# Editing a helical minibinder against a DTX3L-like ligase

A binder at this site must cover nonpolar side chains while accommodating the charged groups and exposed backbone around them. The target, E3 ubiquitin-protein ligase DTX3L-like isoform X1 from Styela clava, presents a patch of tyrosine, methionine and leucine, bordered by basic residues and by an acidic loop. A script edited a 77-residue minibinder against it, building each mutant on the current lead. All structures and binding effects described here were predicted by computation, not measured.

Target sequence: MMRQQSQEMEDTKKENKELKQKIKEFPSSSKVASSGLGIIHQQPPDGRMSVKTLDQSLPGYGELYTFVITYSFPAGSLNGVSYEAKEFTEYLPAVGYFKNMLTKAFNAGLLFKIQIIKSNRGEIIWNDEIPHKTNKYGGPENNGYPDDGHSKKLREALMAKLKLAGIRL

Starting binder: MAGMSEEEAKRFMTEKFNEYDRIALELMEEEMSSEKDDEEASARVYAVADALLESMMKLRKVYRAYRELLRERQRRQ

The two are predicted to dock like this:
């Protein structure tokens, strides 16, 4: 009995590892739900958002500077689920209304959530309902620029989330 | 061109970016507050926001060209 349970756990771990590998190979959020565990649909508290401006331009925005936006979360817990400190970075053309909308969305807790890994452990992840470019280059395949229509998708996603949250611009 | 210094031109560009940001935010706020479900009206608001983004890109291009013109004149004098 114990040997069968151990073998089933090893097979499950191997399958989960393989699924995580395949998810890394796909740049979209259409990944199969491989964890089998839930999500805490709340952004961790005590995060900080910072913005740095680069004189360099992103592909497709050759006339604009670039915002480098960094989100930093300390270690903590939420609903009995512990998570480690984690930092996220994204890139945008330096357009003030995107920064304004992202700042409001972050302060309202709309940009991140927690993927449960174990019953008492989680990982901070992006809220995929809002698109983010985590790379400056490599196009959509690399989650970077150029990506025609990204600014429109971002604007629409942010407006929808802020509207549902009752947040004014 | 009896014109702006490089610093004045940068300030002018920055003020226009801020104005465009304000207009875009006001339009998006009005759209978010609208109870009407009129796809054509919404599409026009979004098109204005896209045009403001394109205008910012063109304004920065003009500023860079003007800055280079001023720097070229300075080197020749």

## Met32Gln and Leu53Tyr

Binder Met32, in helix 1, lay against target Met159, Leu162, Lys163 and Leu169, while Leu53, in helix 2, only grazed the target. The modelled interface deteriorated sharply. The binder adopted another pose, with its Gln32 hydrogen-bonded to the backbone of target Arg168 and Leu169, and its Tyr53 to target Ser151. Losing nonpolar packing or adding a bulky ring could each have displaced it.

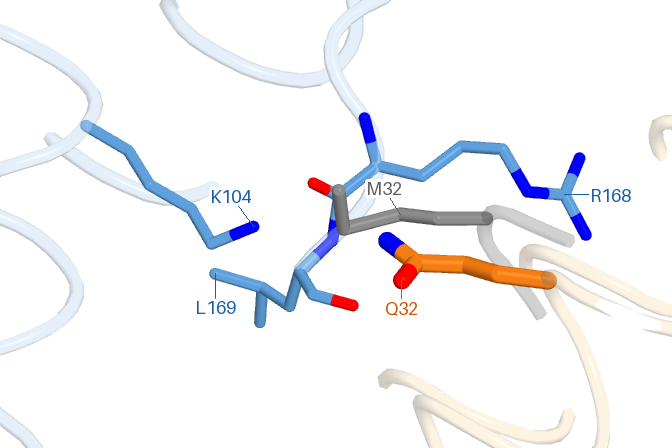
Met32Gln near target Lys104, Arg168 and Leu169, with the earlier binder overlaid on the new pose (old side chain gray, new orange, target residues blue). Here and below, any dashes link polar atoms that lie close in one sampled model; only those that persist from model to model count as bonds in the text.

## Asp21Asn and Asp50Arg

In binder helix 1, Asp21 hydrogen-bonded to the backbone of target Gly96 and Tyr97; in helix 2, Asp50 formed a salt bridge with target Arg155. The modelled interaction was essentially unchanged, and the mutant was not kept. Asn21 preserved the backbone bonds, whereas Arg50 found no lasting partner. Neither negative charge appeared essential.

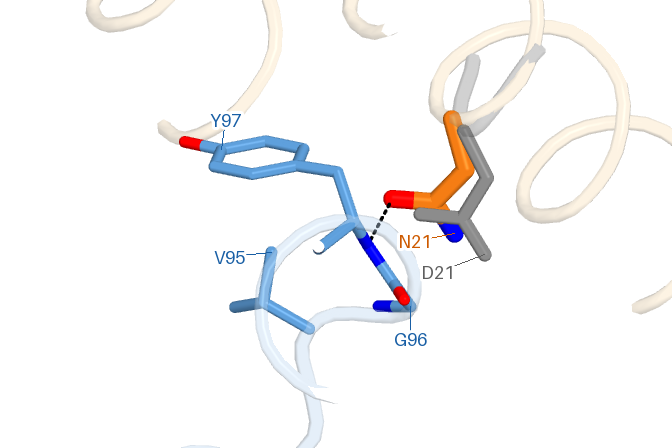
Overlay of Asp21Asn beside target Val95, Gly96 and Tyr97.

## Ala24Val and Tyr46Phe

Binder Ala24 (helix 1) touched target Tyr97, and binder Tyr46 (helix 2) rested on target Arg155 and Met159. With both replaced, the modelled interface held about level, and the current lead stayed. Val24 still met Tyr97, while Phe46 kept the ring's partners and added target Glu156, suggesting that the hydroxyl was dispensable.

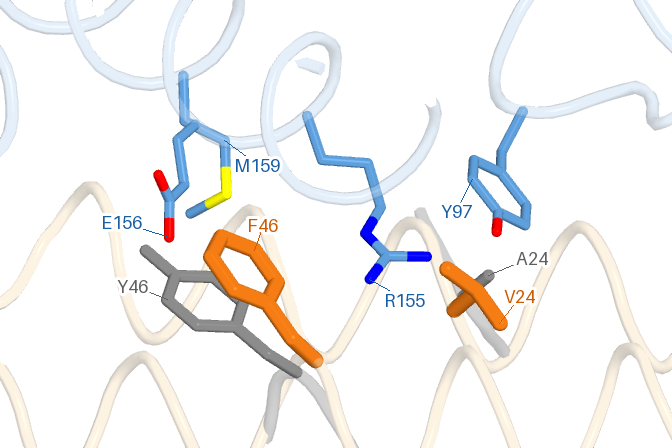
Overlay of Tyr46Phe and Ala24Val with target Tyr97, Arg155, Glu156 and Met159.

## Met32Trp and Lys61Asn

These edits replaced binder Met32, nestled among target Met159, Leu162, Lys163 and Leu169, and binder Lys61, which touched target Glu63 from helix 2. The modelled interaction became much weaker. Trp32 reached target Ile167 and Arg168 but lost Leu162, and binder Met28 and Glu31 parted from target Met101 and Met159, respectively. Because Asn61 retained its contact, a poor fit of the large indole was the likelier cause.

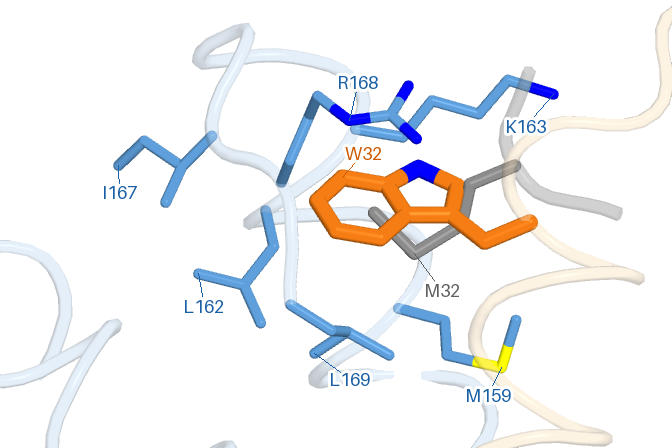
Met32Trp among target Met159, Leu162, Lys163, Ile167, Arg168 and Leu169.

## Leu25Val and Arg64Lys

Binder Leu25 (helix 1) contacted target Tyr97, Asn100 and Leu169. Binder Arg64 (helix 2) bonded to the backbone of target Gly62 and paired with Glu63. The modelled interface improved, and this mutant became the current lead. Val25 gave up Asn100, Lys64 kept the salt bridge without the Gly62 bond, and binder Asp21 settled against target Tyr97. The smaller valine may have let helix 1 seat more closely, although neither edit was tested alone.

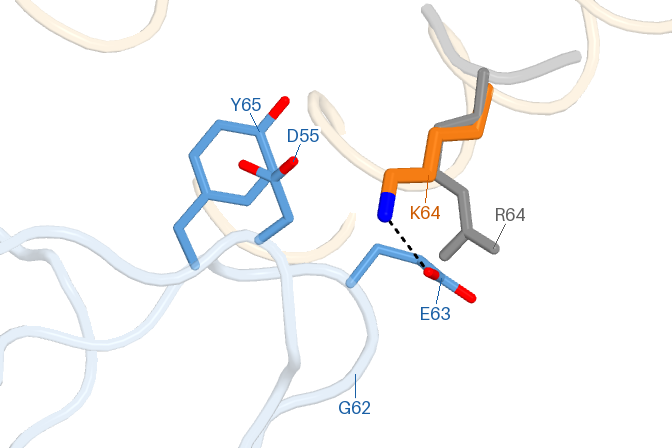
Arg64Lys beside target Asp55, Gly62, Glu63 and Tyr65.

## Phe17Trp and Met28Lys

Along binder helix 1, Phe17 leaned on target Leu64, and Met28 sat among target Tyr97, Met101, Arg155 and Met159. A large deterioration of the modelled interface followed. The binder could not be placed reliably, so no new contacts could be read. Putting a positive charge in a largely nonpolar pocket beside Arg155 was plausibly costly, and the larger ring may have contributed.

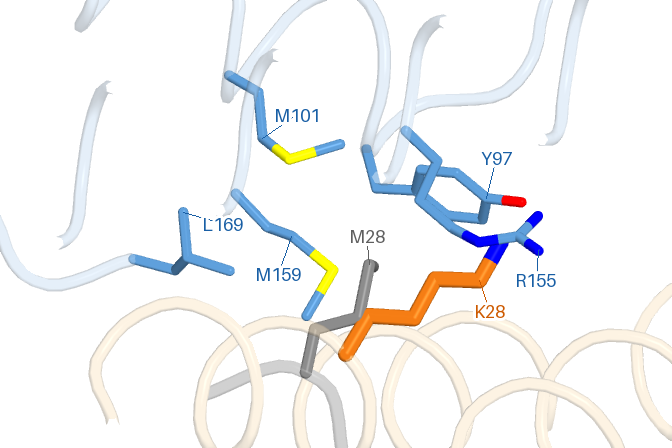
Met28Lys, superimposed on the earlier pose, with target Tyr97, Met101, Arg155, Met159 and Leu169.

## Phe17Ile and Lys64Arg

Binder Phe17 covered target Leu64, and binder Lys64 was paired with target Glu63. This mutant's modelled interaction was far weaker, and its placement was uncertain. Since arginine at position 64 had been accommodated in the starting design, suspicion fell mainly on exchanging the flat ring for a shorter, branched isoleucine.

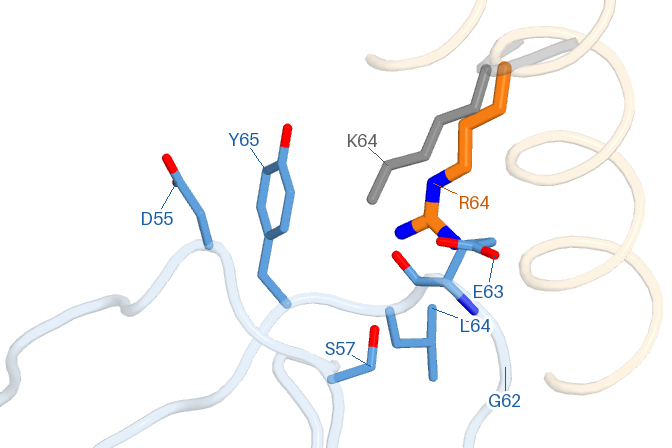
Lys64Arg, superimposed on the earlier pose, near target Asp55, Gly62, Glu63 and Tyr65.

## Ser33Gln and Ala49Leu

Binder Ser33 (helix 1) had no persistent partner, and binder Ala49 (helix 2) touched target Arg155. The modelled interaction grew stronger, and both edits joined the current lead. Gln33 reached target Arg168, Leu49 lay against Arg155, and binder Met28 gained target Leu169. Binder Val25 lost target Tyr97, however, and binder Ser34 lost a backbone hydrogen bond to target Lys163. Better coverage of the arginines by longer side chains may have outweighed those losses.

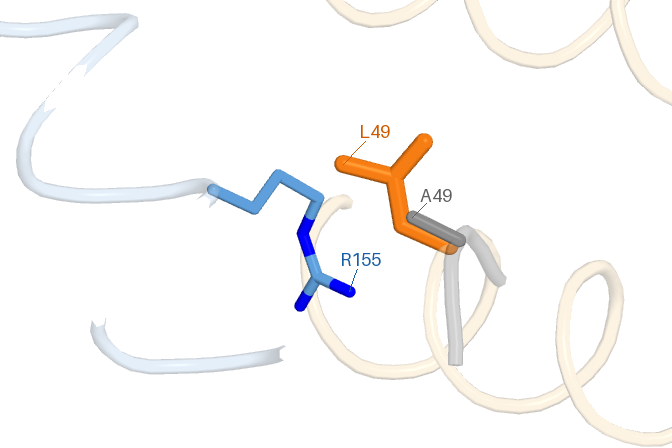
Ala49Leu next to target Arg155.

## Glu29Asp and Glu31Gln

In binder helix 1, Glu29 formed a salt bridge with target Arg168 and a hydrogen bond to the Leu169 backbone, while Glu31 touched target Met159. The modelled interface deteriorated markedly. In a different pose, Asp29 merely brushed target Asn100, and Gln31 lay against Arg168 and Leu169. Aspartate, one methylene shorter, may have lacked the reach to hold the target's C-terminus despite keeping the charge.

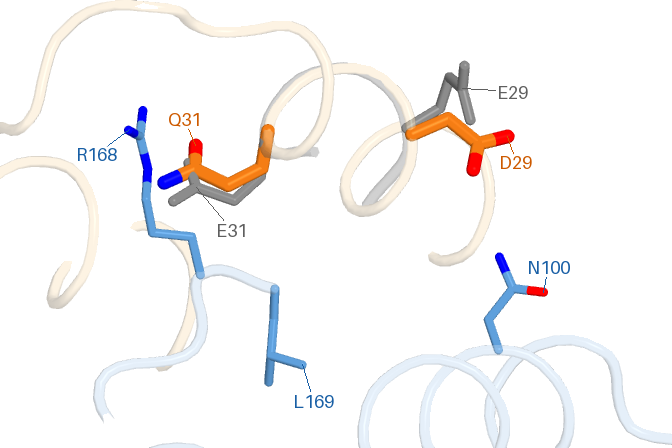
Overlay of Glu29Asp and Glu31Gln with target Asn100, Arg168 and Leu169.

## Phe17Tyr and Tyr46Glu

In the current lead, Phe17 met target Leu64, and Tyr46 met target Glu156 and Met159. Replacing them made the modelled interaction much weaker. Tyr17 added target Val95 and Glu46 formed a salt bridge with target Lys163, but the binder shifted, and its Asp21 and Ala24 lost their packing against target Tyr97. The new ion pair may have drawn the helices out of position, though the added hydroxyl could not be excluded.

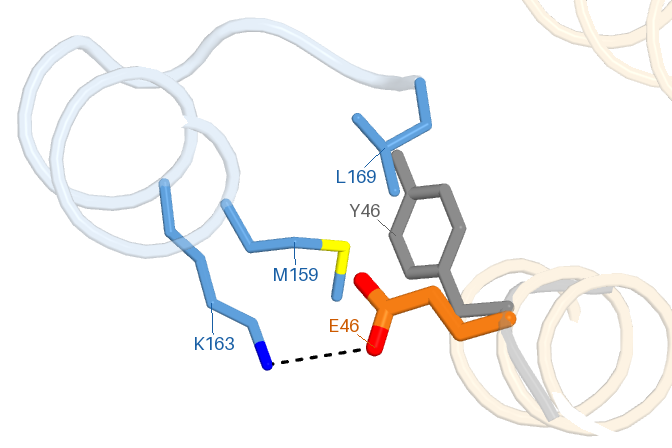
Overlay of Tyr46Glu near target Met159, Lys163 and Leu169.

## Met28Gln and Leu53Met

Binder Met28 occupied the pocket of target Tyr97, Met101, Arg155, Met159 and Leu169; binder Leu53 made only glancing contacts. The modelled interface deteriorated severely. The binder docked differently, with Gln28 hydrogen-bonded to target Asn100, away from the methionines, and Met53 against target Tyr97, Phe98 and Arg155. A polar amide probably suited the pocket poorly, although both mutants altered at position 53 changed pose.

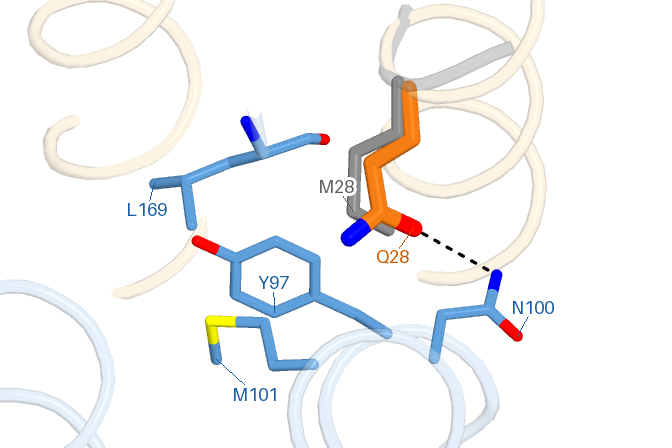
Overlay of Met28Gln with target Tyr97, Asn100, Met101 and Leu169.

## Phe17Gln and Met28Ala

This mutant removed the binder's ring from target Leu64 and cut its pocket-filling methionine to a methyl group. The modelled interaction weakened greatly. Gln17 hardly reached Leu64, and Ala28 retained only target Met159. Lost nonpolar packing at both places was the likely explanation.

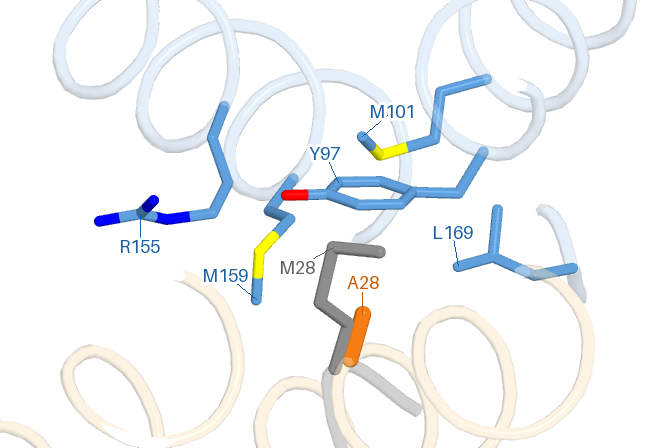
Met28Ala amid target Tyr97, Met101, Arg155, Met159 and Leu169.

## Met28Phe and Glu29Lys

Binder Met28 spanned the pocket from target Tyr97 to Leu169, and its neighbour Glu29 held target Arg168 and the Leu169 backbone. The result was a far weaker modelled interaction. Phe28 gained target Leu162 but lost Tyr97 and Arg155, while Lys29 kept neither the salt bridge nor the hydrogen bond. Charge reversal beside Arg168 was probably unfavorable, and a rigid ring may have fitted less well than flexible methionine.

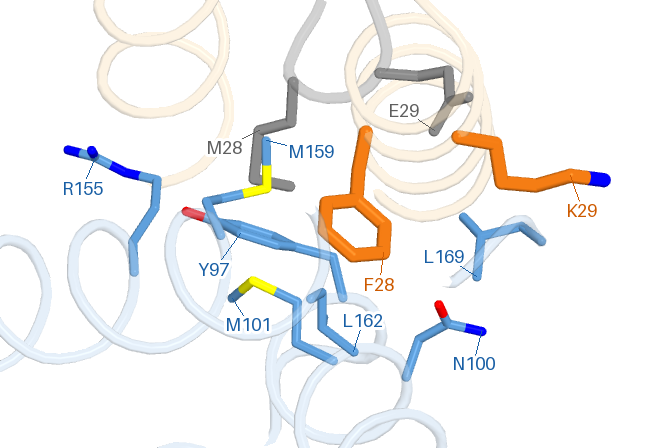
Met28Phe and Glu29Lys with target Tyr97, Met101, Arg155, Met159, Leu162 and Leu169.

## Ala24Leu and Lys61Tyr

Binder Ala24 faced target Tyr97, and binder Lys61 lay along target Glu63. The modelled interface deteriorated substantially. Leu24 still touched Tyr97, but the pose shifted, binder Asp21 and Val25 lost packing, and the binder's new Tyr61 made no stable contact. Leucine may have been too large where valine had been tolerated, although both mutants lacking Lys61 fared poorly.

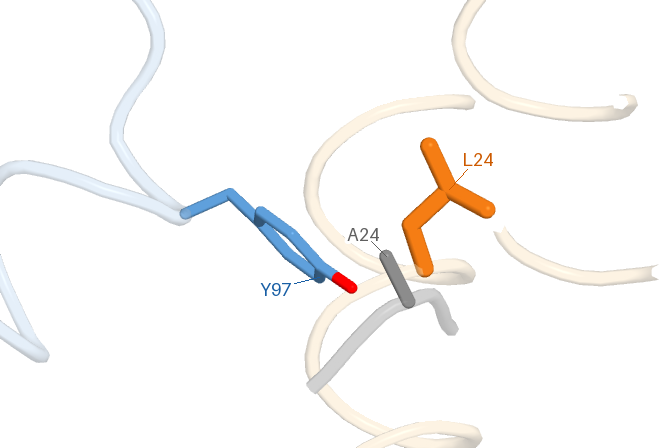
Ala24Leu against target Tyr97.

## Gln33Gly and Arg60Glu

Binder Gln33 touched target Arg168, and binder Arg60 (helix 2) stretched across target Glu63, Leu64 and Tyr65. The modelled interaction changed little, and the current lead was retained. Gly33 lost its contact, while Glu60 still met Glu63 and Leu64. Both positions seemed permissive, hinting that Leu49 had mattered more than Gln33 in the earlier gain, without establishing it.

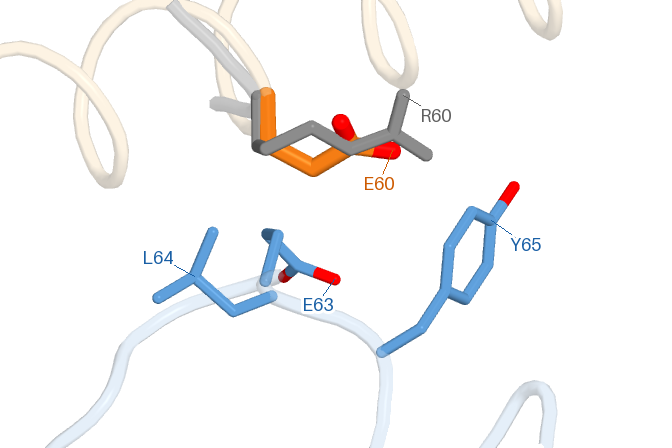
Arg60Glu beside target Glu63, Leu64 and Tyr65.

## Leu25Val, Ser33Gln, Ala49Leu and Arg64Lys together

The best design carried these four edits. Its modelled interface was greatly improved over the start and was predicted with confidence.

Final binder: MAGMSEEEAKRFMTEKFNEYDRIAVELMEEEMQSEKDDEEASARVYAVLDALLESMMKLRKVYKAYRELLRERQRRQ

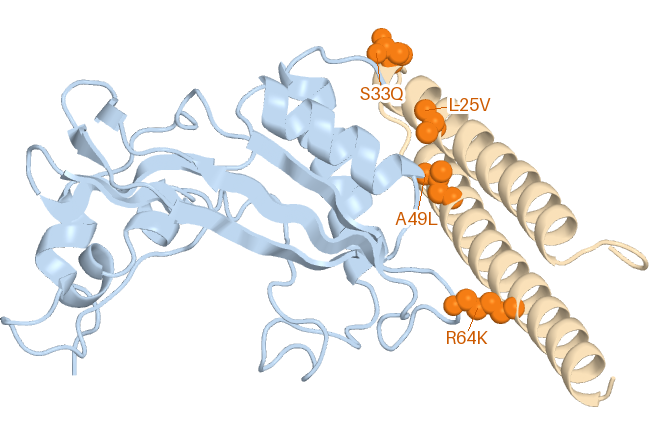
The whole final complex, with the target pale blue, the binder pale orange and side chains that differ from the start as orange spheres.

The predictions favored a binder whose first helix carried the interface: flexible, nonpolar Met28 and Met32 in the patch around target Met159 and Leu169, Phe17 on target Leu64, and a full-length Glu29 reaching target Arg168. They also favored a hydrogen-bond acceptor at binder position 21, for the backbone of target Gly96 and Tyr97, and small nonpolar side chains at positions 24 and 25. On helix 2, the preferred designs had an aromatic ring at 46, leucine at 49 against target Arg155, and lysines at 61 and 64 beside target Glu63.

Charge reversals were tolerated at binder positions 50 and 60. The predictions disfavored mutants that replaced Phe17, Met28 or Met32, shortened or reversed the acid at 29, or placed leucine at 24 or glutamate at 46, even when new polar contacts formed. Because the edits came in pairs, each of these positional preferences remained an inference.